Target, a bacterial adenine phosphoribosyltransferase: MLLEEVYNNAQIVYSGRHLTTVNEFTDQLPALRPELLIEVAYRIIKTMDLTIDKIVTEEDKGAPLATAISIFTGIPLAMARWYPYSLDDITTHKVNLQSEYFEGSLYLNGICHGDRVAIIDDTLSTGGTAISLVESIRHFGGEVTGIFCAVEKVQQNGRNHVLEKTGITVNSTLKISIDKNKVTIVKE

Starting design, a 94-residue minibinder: SRLLELLRQARNAKTPDEAVALAEEAVTIAQREKIKFSEDARDELVAAARKHAKEASLEVKSKLFRLAAAIDRNNEDKDDSFGVEVLRILFEDN

Here is the predicted structure of the unmutated complex.
């Protein structure tokens, strides 16, 4: 799997006091290959309920993968934003969120009452992003049929946080653990 | 087998829409009866995709690709090479 090769060779850096990776898939260092997107997109599509109405992702790292999946399946894409943009007649797209994982506002267009929706993102960490997206979709009367991430960072327990708060089990294509100078692929 | 014969008919169909309908029938039968697609049956879908790709609309390409994904899901196959090949034929070779 190309995604495994990318993470096996990922540069590990500090972001404040925490370790993270810099790589082709999340940072376009080097520029993101179509072959990598195709492989990850297909692995997710193979596990999705494709009879859904919409795909939702968040800005910005989830957007390349979600766009590829939208093109290949023909399912419309909506994107959540974490920063306000003011247009006088669209304030109803704002969702005020309050939970132990997030407090603030999310801006989501394109979800109608009764929509069946899959969430696509690049990375699962604590689960806060996924929980916020589920809450926002439900706020508009949508149903979340699945949550799909390319990469799951197992150390942050996001899978269990999302399950506890939403009742939804996340699907991931690759599970990783990040230690001092090593990325480890967690096998199932 | 019935699945292989349906996918051979999809390969030999005169139109992309007819190929989709035949492949959809095969997937429906496989899911209902819990039977797996052989490698030969999957090769026939690859051949059908290759035959119809140039004339297929974007909607038909998406349907054919989704059928390849459904075949892999039905077979519980962890090897992605089949679906990726169908995707490349439909979306890259035009």
């Amino acid at each position: 799997m190309l995604l495994e090769e990318v993470y096996n060779n990922a540069q590990i850096v500090y972001s404040g006091r925490h370790l993270t990776t810099v790589n082709e898939f999340t940072d376009q260092l080097p520029a993101l290959r179509p072959e990598l997107l195709i492989e990850v997109a297909y692995r997710i599509i193979k596990t999705m309920d494709l009879t859904i109405d919409k795909i939702v992702t968040e800005e910005d790292k989830g957007a390349p993968l979600a766009t590829a999946i939208s093109i290949f399946t023909g399912i419309p894409l909506a994107m959540a934003r974490w920063y306000p943009y003011s247009l006088d007649d669209i304030t109803t797209h704002k969702v005020n969120l309050q939970s132990e994982y997030f407090e603030g506002s999310l801006y989501l267009n394109g979800i109608c009452h009764g929509d069946r929706v899959a969430i696509i993102d690049d990375t699962l960490s604590t689960g806060g992003t996924a929980i916020s997206l589920v809450e926002s979709i439900r706020h508009f009367g949508g149903e979340v049929t699945g949550i799909f991430c390319a990469v799951e960072k197992v150390q942050q327990n996001g899978r269990n946080h999302v399950l506890e708060k939403t009742g939804i089990t996340v699907n991931s294509t690759l599970k990783i653990s990040i230690d001092k100078n090593k990325v480890t692929i967690v096998k199932e | 087998s019935r699945l292989l014969e349906l996918l051979r008919q999809a390969r030999n169909a005169k139109t992309p829409d007819e190929a989709v309908a035949l492949a959809e029938e095969a997937v429906t039968i496989a899911q209902r009866e819990k039977i797996k697609f052989s490698e030969d049956a999957r090769d026939e879908l690859v051949a059908a995709a290759r035959k119809h790709a140039k004339e297929a609309s974007l909607e038909v390409k998406s349907k054919l690709f989704r059928l390849a994904a459904a075949i892999d899901r039905n077979n519980e196959d962890k090897d992605d090479s089949f679906g990726v090949e169908v995707l490349r034929i439909l979306f890259e070779d035009n």

The site comprises helical target residues from E35 to T47 and from S70 to T73, plus the loop after each stretch. The binder meets it with helices 4 and 5 and their connecting loop. All structures and outcomes here are computed predictions, and none has been checked by experiment. Every substitution is in the binder, and each mutant is compared with the parent sequence, the best design so far.

## Mutant 1

Problem: Binder S62 hydrogen-bonds to the backbone of target F72, while binder D80 rests on target Y42 and forms salt bridges with R43 and K46. What follows from S to G at position 62 with D to S at position 80?

Solution: The mutant ranks worse and has no reliable predicted pose. Lost charge pairing or glycine's weak helix preference could be responsible, but their effects cannot be separated.

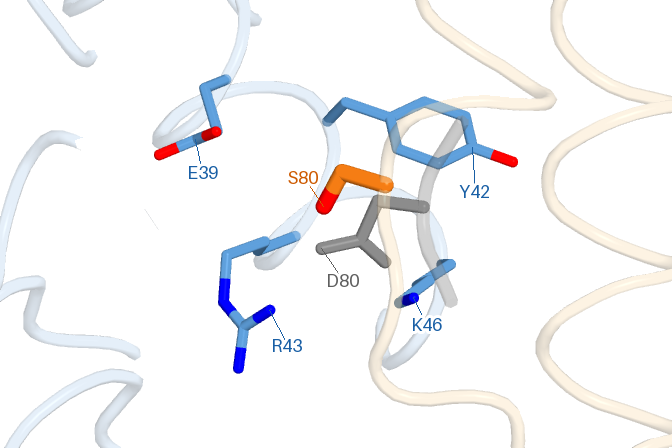
D to S at position 80, with the old side chain gray, the new one orange, and target E39, Y42, R43 and K46 blue. Throughout, dashed lines are the polar contacts of just the one model drawn; the text counts only contacts that most of the models share.

## Mutant 2

Problem: Binder R73 hydrogen-bonds to the backbone of target M48, and binder R88 grazes target E35. How does R to K at position 73 fare with R to V at position 88?

Solution: It scores below the parent sequence, and its placement is uncertain. Lysine keeps the charge but may not reproduce arginine's hydrogen bond; valine could also contribute.

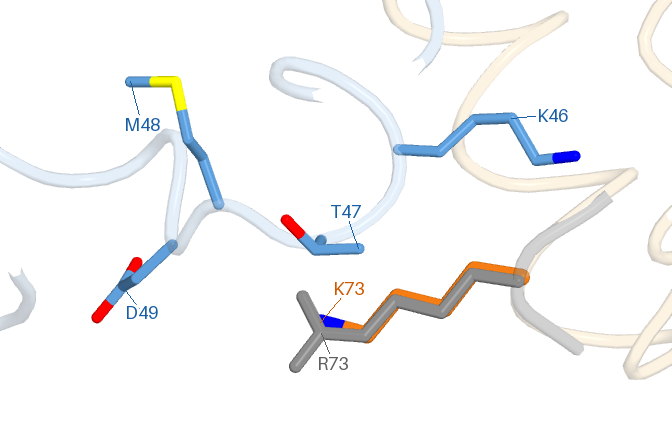
R to K at position 73, near target K46, T47, M48 and D49.

## Mutant 3

Problem: G83, in binder helix 5, only brushes target Y42. What does G to L at position 83 do?

Solution: The modelled interaction gets weaker, with no dependable pose. There may be too little room for leucine beside the target's ring.

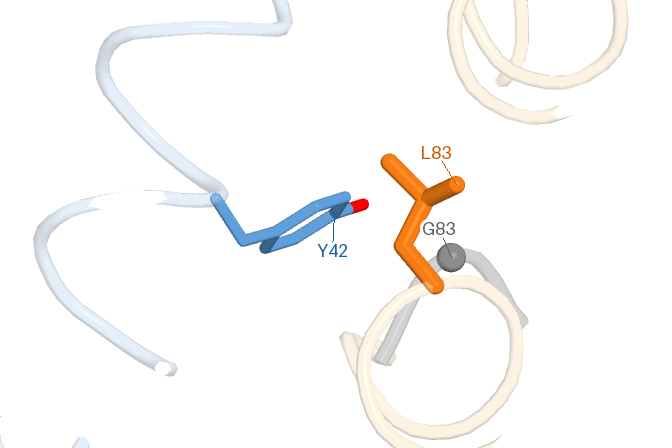
G to L at position 83, beside target Y42.

## Mutant 4

Problem: F65, in binder helix 4, lies against target Y42, I45 and F72. How does F to W at position 65 rank?

Solution: It ranks worse. Its contacts cannot be assigned, but the larger indole may crowd this hydrophobic patch.

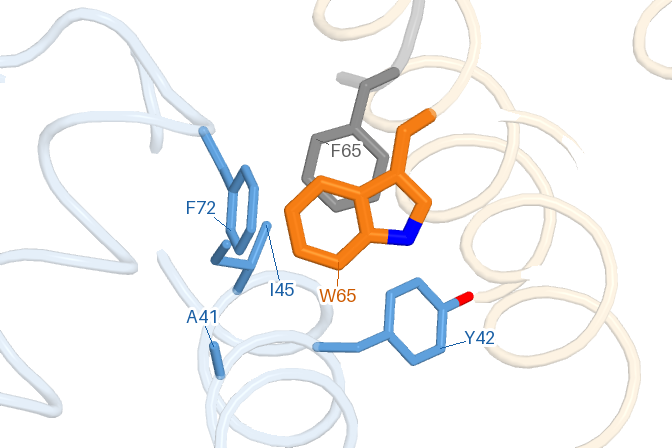
F to W at position 65, with target A41, Y42, I45 and F72.

## Mutant 5

Problem: D72, in binder helix 4, hydrogen-bonds to target Y42 and touches K46. What comes of D to M at position 72?

Solution: This mutant scores below the parent sequence and cannot be placed reliably. Methionine probably forfeits both the hydrogen bond and the attraction to the nearby lysine.

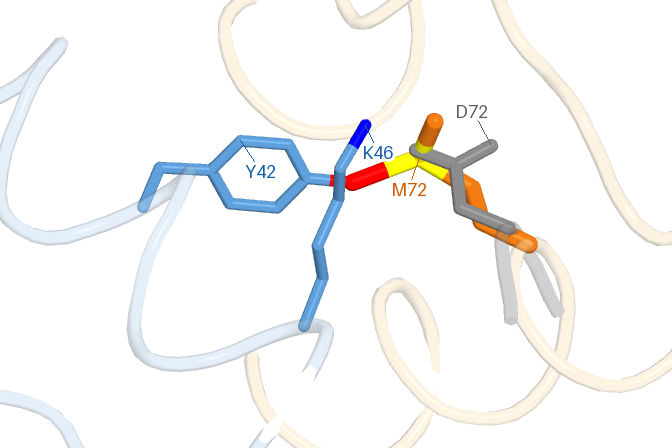
D to M at position 72, near target Y42 and K46.

## Mutant 6

Problem: Binder R73, in helix 4, bonds to the backbone of target M48, while binder R88, in helix 5, skims target E35. What about R to Y at position 73 with R to N at position 88?

Solution: The pair ranks worse, leaving the pose unresolved. Arginine may suit that backbone best, although both mutants at position 73 also alter position 88.

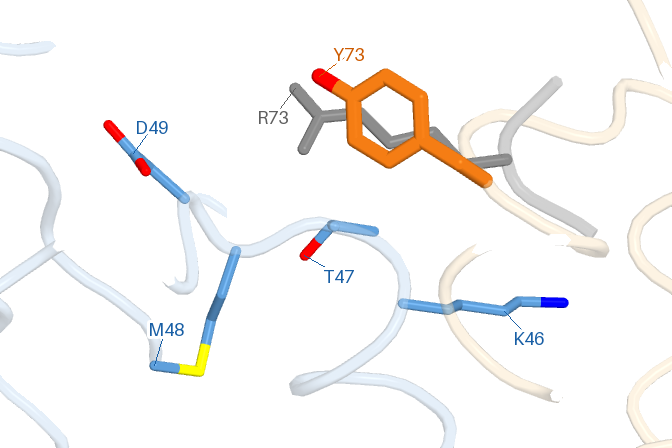
R to Y at position 73, near target K46, T47, M48 and D49.

## Mutant 7

Problem: In the binder loop, the D77 backbone hydrogen-bonds to target K46, which binder D79 scarcely reaches. What happens with D to S at position 77 and D to K at position 79?

Solution: The modelled interaction gets weaker, and the starting design remains the parent sequence. No trustworthy pose emerges, but a more positive loop might repel target K46.

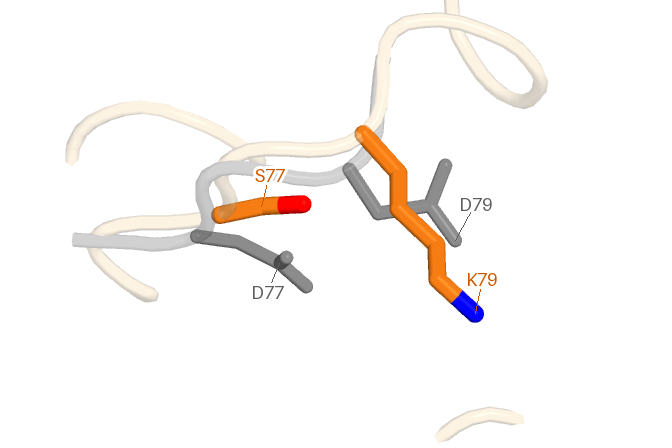
D to S at position 77 and D to K at position 79.

## Mutant 8

Problem: In binder helix 5, L87 contacts target I38 and F72, and E92 rests against target I38. How do L to I at position 87 and E to V at position 92 fare together?

Solution: The mutant ranks far better and becomes the parent sequence. Binder I87 keeps leucine's contacts and adds target Y42, binder V92 only grazes target I38, and binder F91 now reaches target I71. Isoleucine's branching may fit better, and removing a charge from a hydrophobic surface may help, but neither substitution is tested alone.

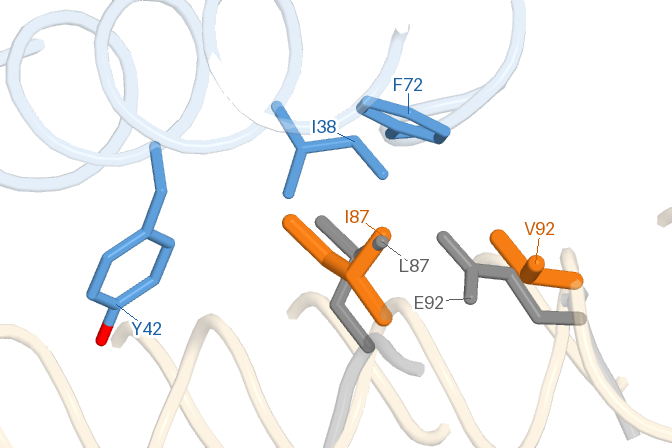
L to I at position 87 and E to V at position 92, with target I38, Y42 and F72.

## Mutant 9

Problem: Binder loop residue D77 holds target K46 through a backbone hydrogen bond. What does D to T at position 77 do?

Solution: It scores above the parent sequence and is carried forward. The same bond persists, so the contacts do not explain the gain.

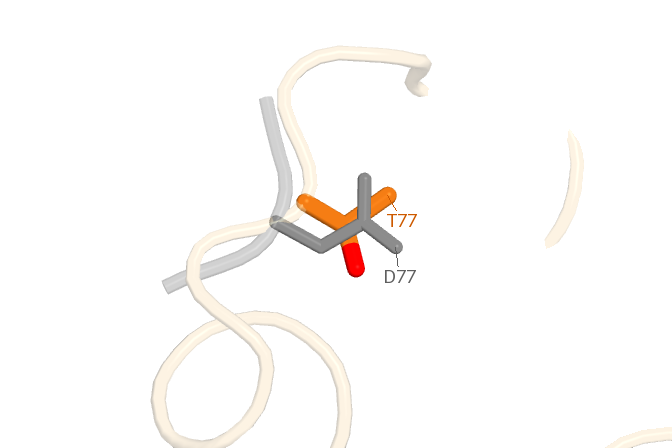
D to T at position 77.

## Mutant 10

Problem: S62, in binder helix 4, bonds to the backbone of target F72 and touches T73. How does S to R at position 62 compare?

Solution: The modelled interaction gets stronger, and the substitution is kept. R62 hydrogen-bonds to the backbone of target I71 and lies along T73 and G74. Elsewhere, binder D80 gains packing against target R43, while binder F91 leaves target I71. Arginine's long, positive side chain probably suits the backbone carbonyls at this helix end.

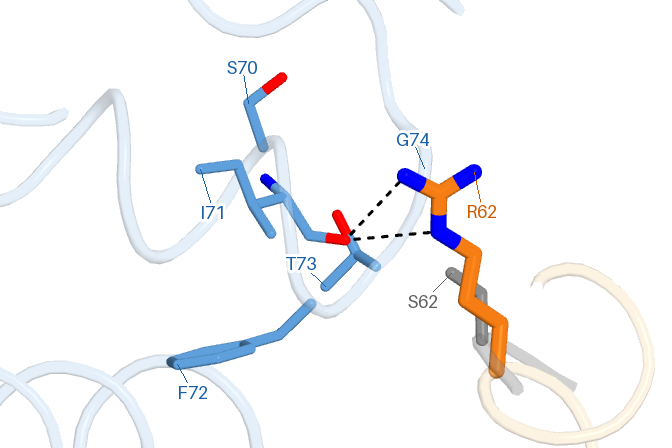
S to R at position 62, beside target S70 through G74.

## Mutant 11

Problem: The backbone of binder D79 now bonds to target K46. Binder D80 presses against target Y42 and R43 and forms salt bridges with R43 and K46. What follows from D to A at position 79 with D to L at position 80?

Solution: This pair ranks far worse. A79 retains the backbone bond and L80 contacts target E39, Y42 and R43, but the salt bridges vanish. Their loss is the likely cause, though the charge at position 79 may matter too.

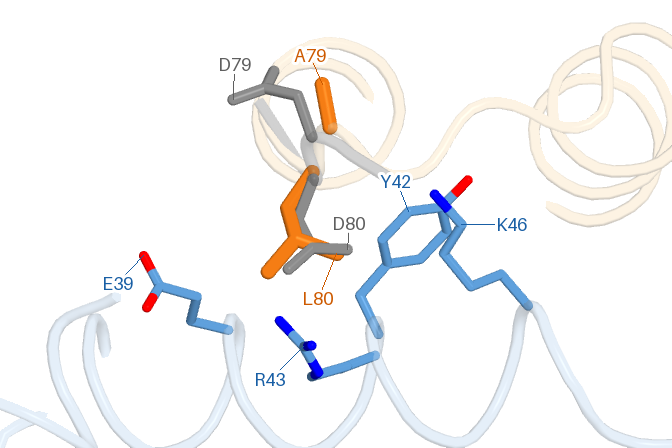
D to A at position 79 and D to L at position 80, with target E39, Y42, R43 and K46.

## Mutant 12

Problem: K78, in the binder loop, makes a backbone hydrogen bond to target K46. What is the effect of K to E at position 78?

Solution: The mutant scores about level with the parent sequence and is not kept. The E78 backbone bonds to target R43 as well as K46, and binder V84 reaches target E39. Side-chain charge seems unimportant here, perhaps because the backbone makes the contact.

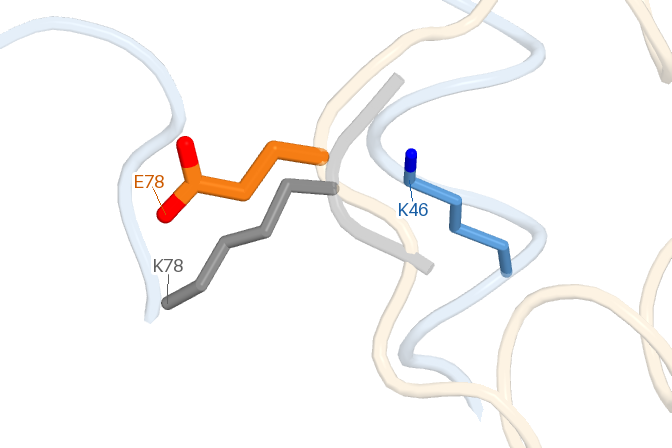
K to E at position 78, near target K46.

## Mutant 13

Problem: Binder R62 bonds to the backbone of target I71 and lies along T73 and G74. How does R to L at position 62 rank?

Solution: It ranks far worse, with no credible pose. Leucine's side chain cannot donate a hydrogen bond, which suggests that this spot needs more than bulk.

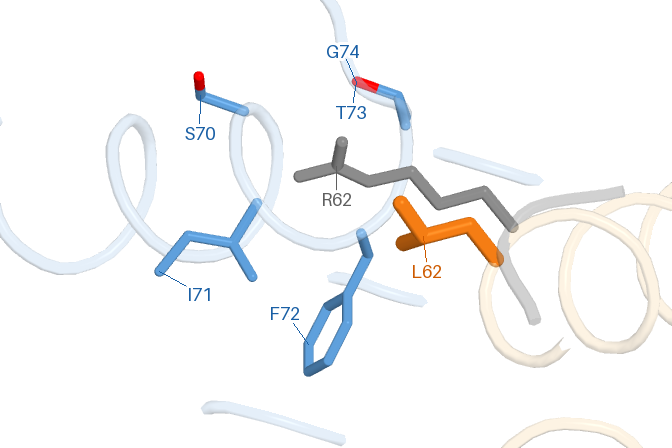
R to L at position 62, beside target S70 through G74.

## Mutant 14

Problem: I87, in binder helix 5, nestles against target I38, Y42 and F72. What comes of I to V at position 87?

Solution: The modelled interaction gets much weaker. V87 still meets target I38 and F72 but misses Y42, and binder R66 loses its hydrogen bond to the backbone of target L50. Valine shares isoleucine's branching but appears too short to span the patch.

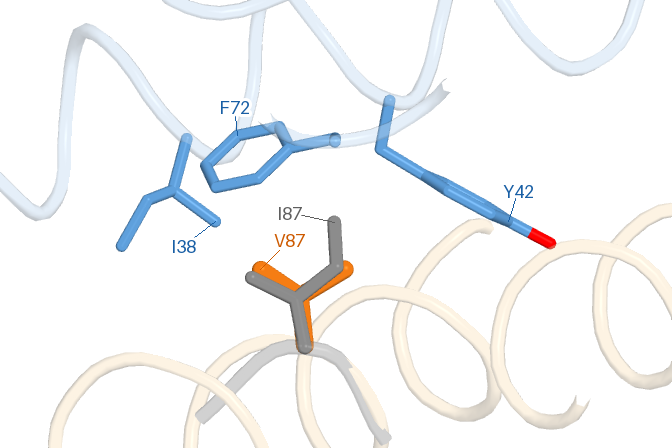
I to V at position 87, with target I38, Y42 and F72.

## Mutant 15

Problem: Binder F65 sets its ring against target Y42, I45 and F72. What does F to V at position 65 do?

Solution: The mutant scores above the parent sequence and replaces it. V65 only brushes target F72, but the backbone of binder A68 now hydrogen-bonds to target Y42. Binder V84 and F91 also gain contacts with target E39 and I71, respectively. A smaller side chain may let the helices settle onto the target, consistent with tryptophan ranking worse.

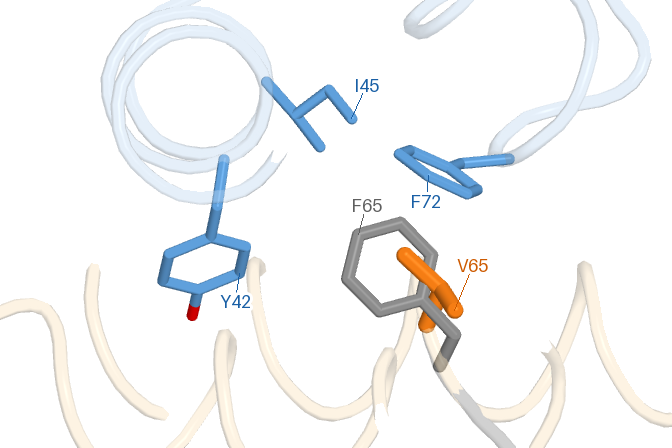
F to V at position 65, with target Y42, I45 and F72.

## What the predictions favor

Mutant 15 is the best overall and ranks far better than the start. It carries R62, V65, T77, I87 and V92, and its interface is predicted with confidence.

Final sequence: SRLLELLRQARNAKTPDEAVALAEEAVTIAQREKIKFSEDARDELVAAARKHAKEASLEVKRKLVRLAAAIDRNNETKDDSFGVEVIRILFVDN

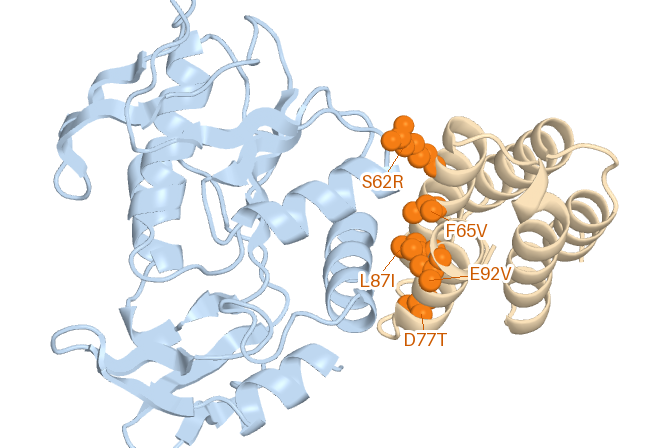
The final complex, with the target pale blue, the binder pale orange, and side chains that differ from the start as orange spheres.

Against target I38, Y42, I71 and F72, the predictions favor well-fitted hydrophobic side chains: isoleucine at binder position 87, flanked by V84 and F91, with a modest residue such as valine at position 65.

Around that patch, they favor polar partners. Binder R62, R66 and R73 donate hydrogen bonds to the target's backbone, and binder D72 bonds to target Y42. Binder D80 pairs with target R43 and K46, while the backbone of binder positions 77 to 79 also holds that lysine. Threonine is preferred to aspartate at 77, and 78 tolerates either charge.

The predictions argue against tryptophan at binder position 65, leucine at 83, valine at 87, and hydrophobic replacements at 62 or 72. Giving up binder R73 or D80 also looks unfavorable, though that evidence comes only from paired substitutions.